Side-chain changes in a nanobody against a putative endonuclease

The target is a putative endonuclease from Bacteroidota.

Target sequence: MACYFYILRSARLDKFYVGHTCEDLEERIRKHLSNHSGFTAKSKDWELVYHEEFSDKGAAYFRERTVKAWKSKKKINDLINSIG

Starting nanobody, numbered sequentially rather than by an antibody scheme: QVQLVESGGGLVQAGGSLRLSCAASGFTVSTSNLGWYRQAPGKQRELVAAIFSGGIISYADFVKGRFTISRGNAKNTVYLQMNSLSVEDTAVYYCATLQEYPSGRGAKVYWGQGTQVTVSS

Here is the predicted structure of the unmutated complex.
Amino acid sequence: MACYFYILRSARLDKFYVGHTCEDLEERIRKHLSNHSGFTAKSKDWELVYHEEFSDKGAAYFRERTVKAWKSKKKINDLINSIG
Amino acid sequence: QVQLVESGGGLVQAGGSLRLSCAASGFTVSTSNLGWYRQAPGKQRELVAAIFSGGIISYADFVKGRFTISRGNAKNTVYLQMNSLSVEDTAVYYCATLQEYPSGRGAKVYWGQGTQVTVSS
């Protein structure tokens, strides 16, 4: 079973959303765009900008929590743009 | 190589306490992201507590102040002190570490073998 850590960006809000899911990513993003409450309901232009695959929900969640603990847009940008 | 070995599980009566240990090798605990997870039969593995490299600590809502995560840096070990245990805490408890790849993209989570905690009524 594939699970994902992912990052969405809203250019309108200049904000990131960090999450995880074991659903299909396109389905999960569609739900964010149709959501009437919560953080992602603040805009309709959320786009997937980064993801990582994990074989386990706990691992994807751990990655999400680690990235949230950075509390840094700069580190998130560095991650999204990091190319070996 | 990264290894995590849990110990300290066992049988305990409701209201009792246990202290779990996670001995780490192949990396330094004091500068790493570590967590405790648990899995009851037929359930998904769930976060119990995490301590991040920057020192931030996070607990699951069900912990309600009963558990404490800490590091023993001299022993390269992470602990979970569990107090006021109830039957609902019965599970296999796993230690985990998240290690970021050197490239800066991606990470790998390493899991220990788990230690059984059984709380009797």

The structures and binding effects here are model predictions, so experiments might show something different.

The first candidate carries L34->E in CDR1, and it is predicted to bind the target better than the starting design. Leucine and glutamate alike only graze target F62, so direct contact does not explain the gain. Elsewhere, binder I56 comes to rest against target K71, which suggests an indirect effect on how the loops sit. This candidate becomes the parent, the design on which further changes are made.

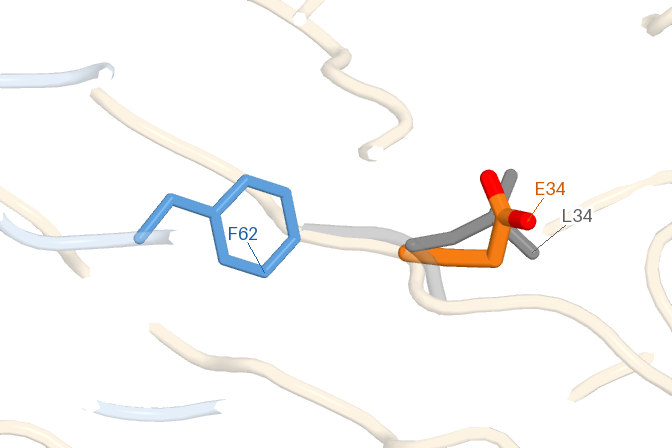
L34->E near target F62, with the old side chain in gray, the new one in orange and the target in blue. These views use one predicted model apiece and draw its polar contacts as dashes; only those that persist from model to model count as bonds in the text.

For G106->R in CDR3, the predicted affinity declines, and the parent stays. The glycine backbone makes a hydrogen bond to target E52, whereas the arginine variant cannot be placed reliably on the target. A long side chain may hinder the close approach that this bond needs.

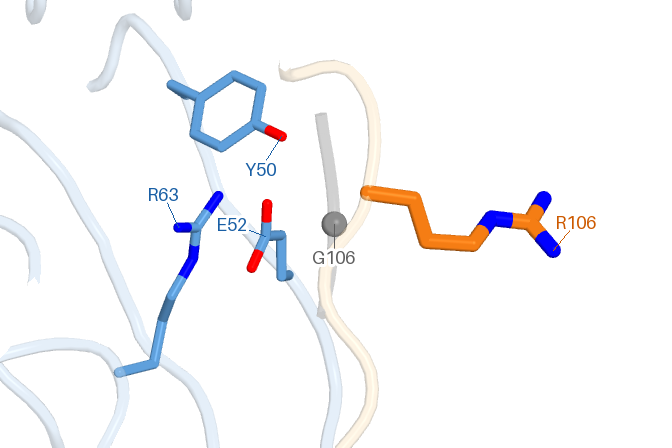
G106->R with target Y50, E52 and R63.

Next is G35->N in CDR1, and the predicted outcome is a large loss of affinity. Glycine makes only glancing contact with target F62, and asparagine leaves the complex without a dependable structure. Its amide is probably too large or too polar for the space beside the ring.

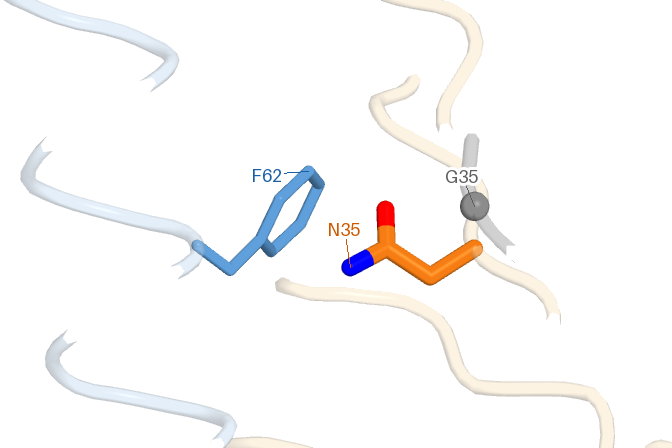
G35->N with target F62.

Checked in silico, F52->S in CDR2 looks like a downgrade. In the parent, binder F52 lies against target F62, R65, T66 and A69. No convincing pose emerges with serine, which is presumably too small and polar to cover this stretch of helix.

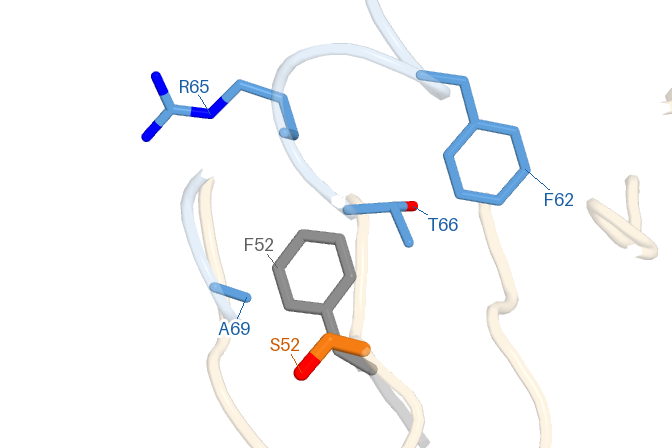
F52->S with target F62, R65, T66 and A69.

With G35->A in CDR1, the modelled interface binds better. Where glycine hardly reaches target F62, the alanine methyl group sits against it. Taken with the asparagine result, this suggests a small nonpolar gap that a methyl group fills and an amide does not suit. The parent now carries E34 and A35.

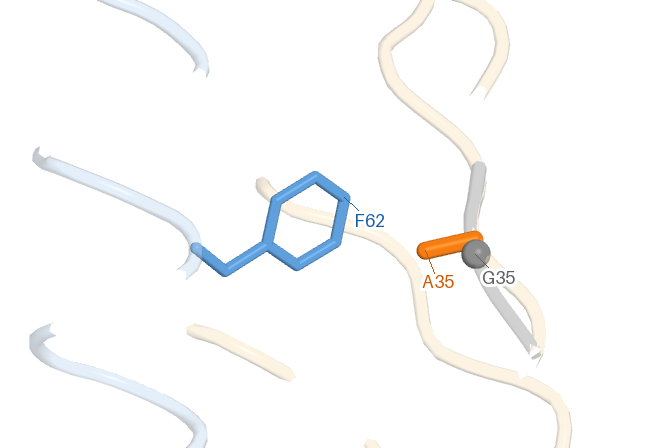
G35->A with target F62.

For I56->N in CDR2, the computed affinity holds steady. Isoleucine rests on target A69 and K71, while asparagine only brushes A69. That packing therefore seems to count for little, a reason for caution in crediting it with the gain from L34->E. The parent keeps I56.

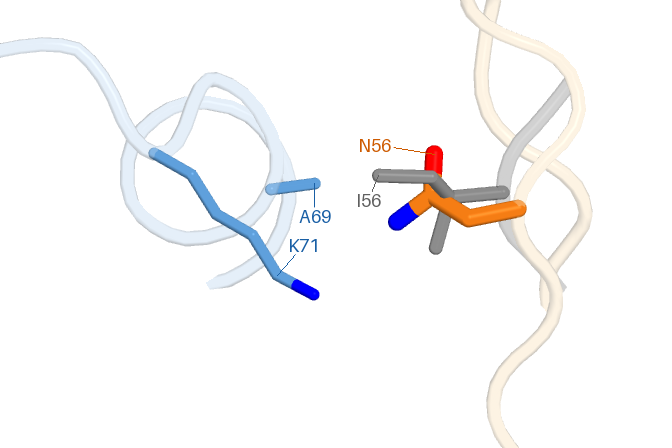
I56->N with target A69 and K71.

The prediction for S103->M in CDR3 is essentially no change in affinity. Serine just skims target G84, and methionine finds no lasting contact. Binder R105 also loses its hydrogen bond to the backbone of target S82, apparently at little cost. The change is not kept.

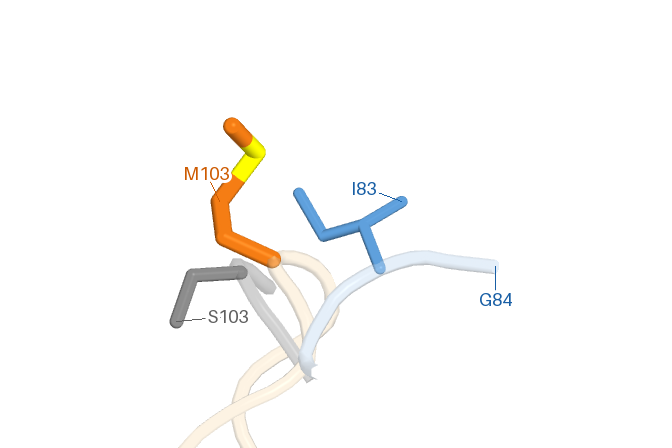
S103->M with target I83 and G84.

At the same position, S103->N looks like a wash in silico. Asparagine touches target G84 as lightly as serine does, which fits a residue at the rim of the interface. The parent is unchanged.

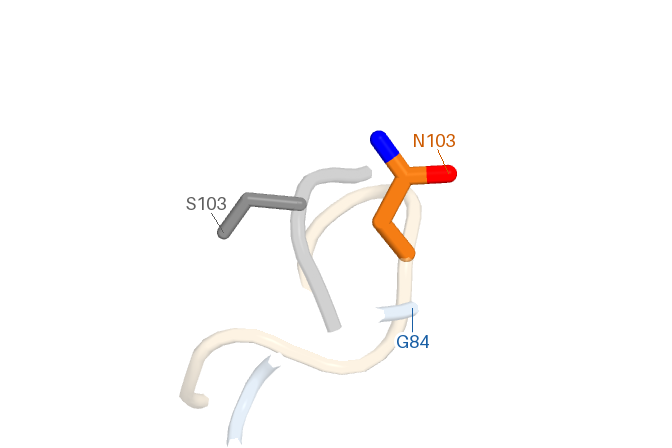
S103->N with target G84.

The candidate with A107->W in CDR3 is predicted to bind far worse. Alanine sits against target R63, and the tryptophan variant has no trustworthy bound structure. The bulky indole likely crowds this arginine, which also meets binder L98 and E100.

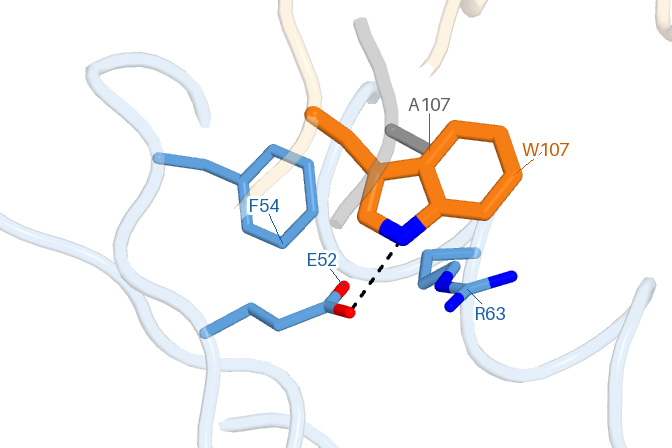
A107->W with target E52, F54 and R63.

For E100->D in CDR3, the expected affinity declines sharply. Both acids form a salt bridge with target R63, but in the variant binder I56 leaves target K71, and binder R105 loses its bond to the backbone of target S82. Aspartate is one methylene shorter, so the binder may have to shift to keep the charges paired. Earlier candidates lose those same contacts without penalty, so they alone do not explain the drop.

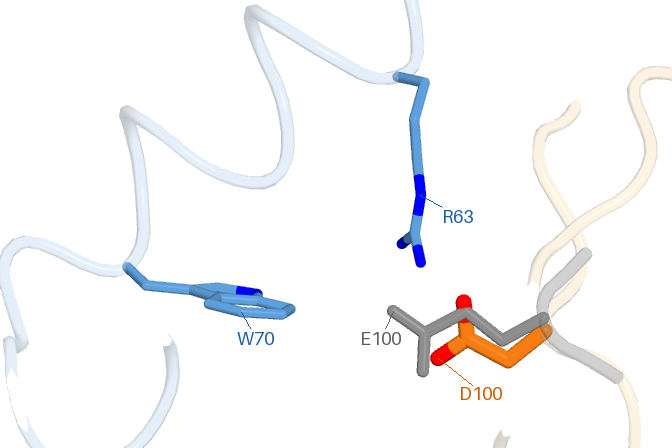
E100->D with target R63 and W70.

Next is G54->N in CDR2, and the predicted outcome is a gain of affinity. Glycine has no stable contact with the target, while asparagine makes a hydrogen bond to the backbone of target A69. Carbonyls near the end of a helix often lack partners, so an amide plausibly suits this spot. In CDR3, binder R105 gains contact with target I83, and binder G106 loses a backbone hydrogen bond to target Y50. N54 joins E34 and A35 in the parent.

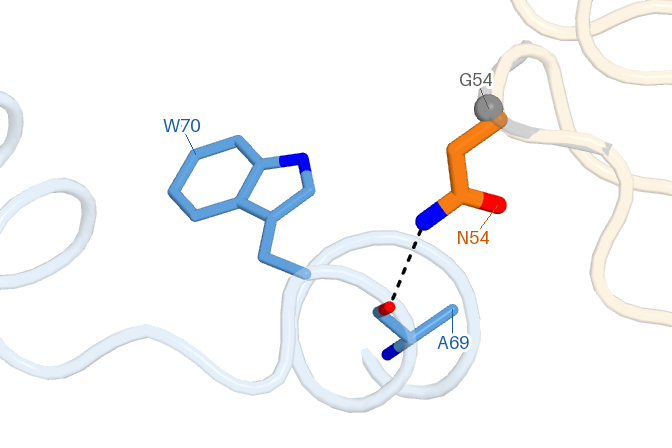
G54->N with target A69 and W70.

In the computed comparison, N33->Y in CDR1 looks like a major downgrade. Asparagine lies against target F62, and with tyrosine the binder finds no reliable placement. Aromatic rings often pair well, but there is probably no room for another ring here.

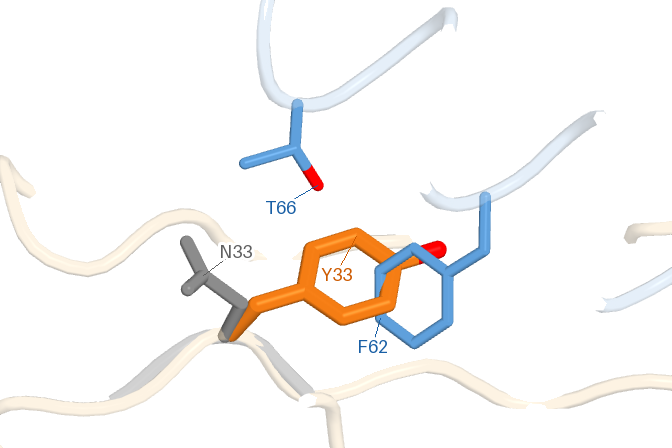
N33->Y laid onto the parent's pose, with target F62 and T66.

With N33->D, the modelled interface binds far worse. Aspartate keeps the contact with target F62, but binder Y37 loses its own contact with that ring, and binder L98 parts from target T66. Since aspartate and asparagine are nearly the same size, the likely problem is a charge placed against a nonpolar surface. The parent keeps N33.

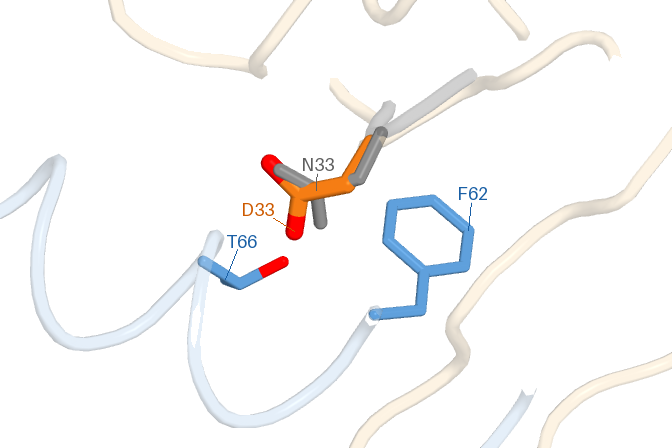
N33->D with target F62 and T66.

For S103->N, now made on the parent that carries N54, the predicted affinity holds steady. Serine grazes target G84, and asparagine grazes both S82 and G84, while binder R105 slips off target I83. Contacts at this end of the target again appear to matter little, and the change is not carried forward.

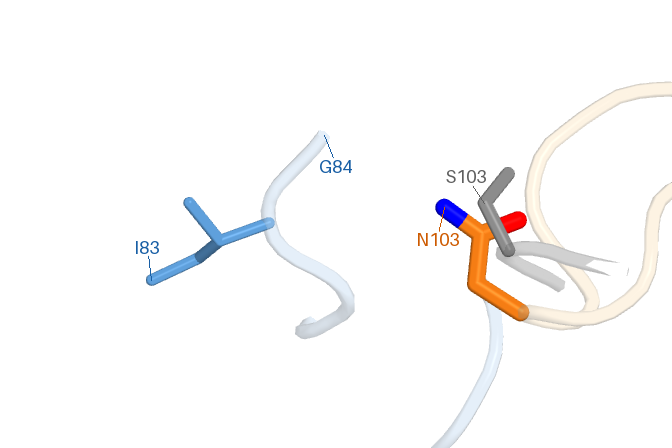
S103->N with target I83 and G84.

The prediction for T97->W in CDR3 is a loss of affinity. Neither residue does more than brush target F62, and binder G106 even regains its backbone bond to target Y50. The contacts do not account for the loss, though the large ring may disturb the base of the loop.

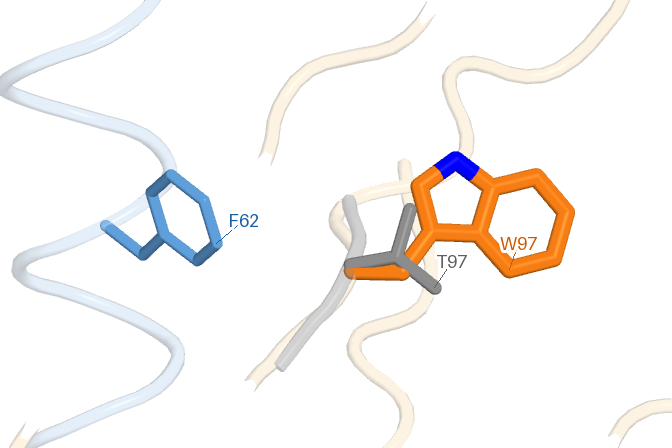
T97->W with target F62.

Checked in silico, F52->V in CDR2 looks like a severe downgrade. Valine still meets target T66 and A69 but does not reach R65, and binder I56 loses target K71. Other contacts appear without making up the difference: binder N33 meets target T66, binder R105 bonds to the backbone of target I80, and the backbone of binder G106 bonds to target Y50. Together with the serine result, this suggests that the position needs the breadth of a ring as well as nonpolar character.

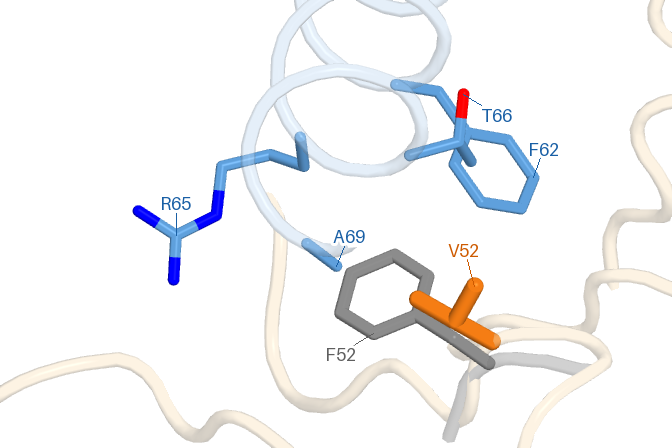
F52->V with target F62, R65, T66 and A69.

The candidate with A96->P, at the start of CDR3, is predicted to bind far worse. Alanine nestles against target F62, and the proline variant yields no credible pose. Proline restricts the backbone and lacks an amide hydrogen, so it may distort the strand that supports the loop.

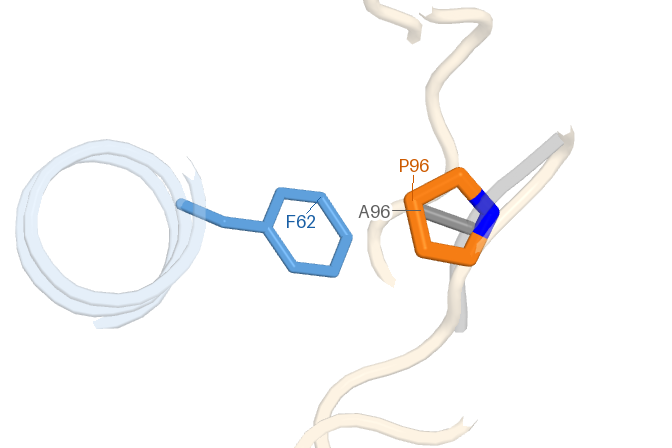
A96->P with target F62.

The best design overall carries L34->E, G35->A and G54->N. It is predicted to bind far better than the starting design, and its interface is modelled with moderate confidence.

Final sequence: QVQLVESGGGLVQAGGSLRLSCAASGFTVSTSNEAWYRQAPGKQRELVAAIFSNGIISYADFVKGRFTISRGNAKNTVYLQMNSLSVEDTAVYYCATLQEYPSGRGAKVYWGQGTQVTVSS

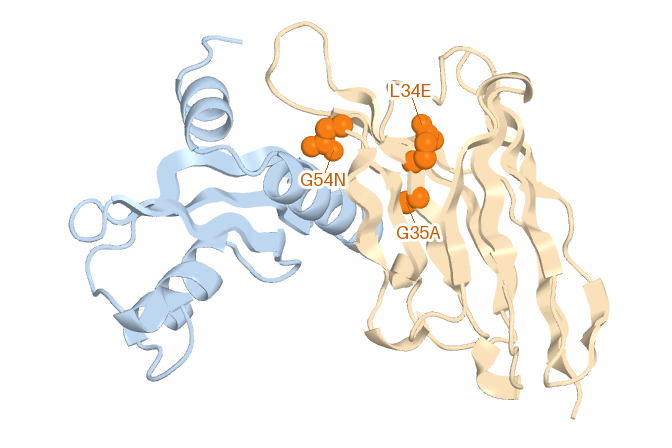
The whole final complex, with the target in pale blue, the binder in pale orange and the side chains that differ from the start as orange spheres.

The predictions favor a binder that fits closely around target F62, using N33, A35, Y37, A96, L98 and V109. Within this group they prefer a compact, neutral residue at 33 and alanine at 35 and 96. Along the same helix, they favor a broad aromatic side chain at binder 52 over target R65, T66 and A69, and an amide at binder 54 that reaches the backbone of target A69. Target R63 is best met by glutamate at binder 100 and a small residue at 107, with glycine at 106 bonding to target E52. Glutamate is also preferred to leucine at binder 34, for unclear reasons, while positions 56 and 103 tolerate the changes tried.

The binder changes to avoid, on these predictions, are bulky side chains at 33, 97, 106 or 107, a negative charge at 33, an amide at 35, a smaller residue at 52, a shorter acid at 100 and proline at 96.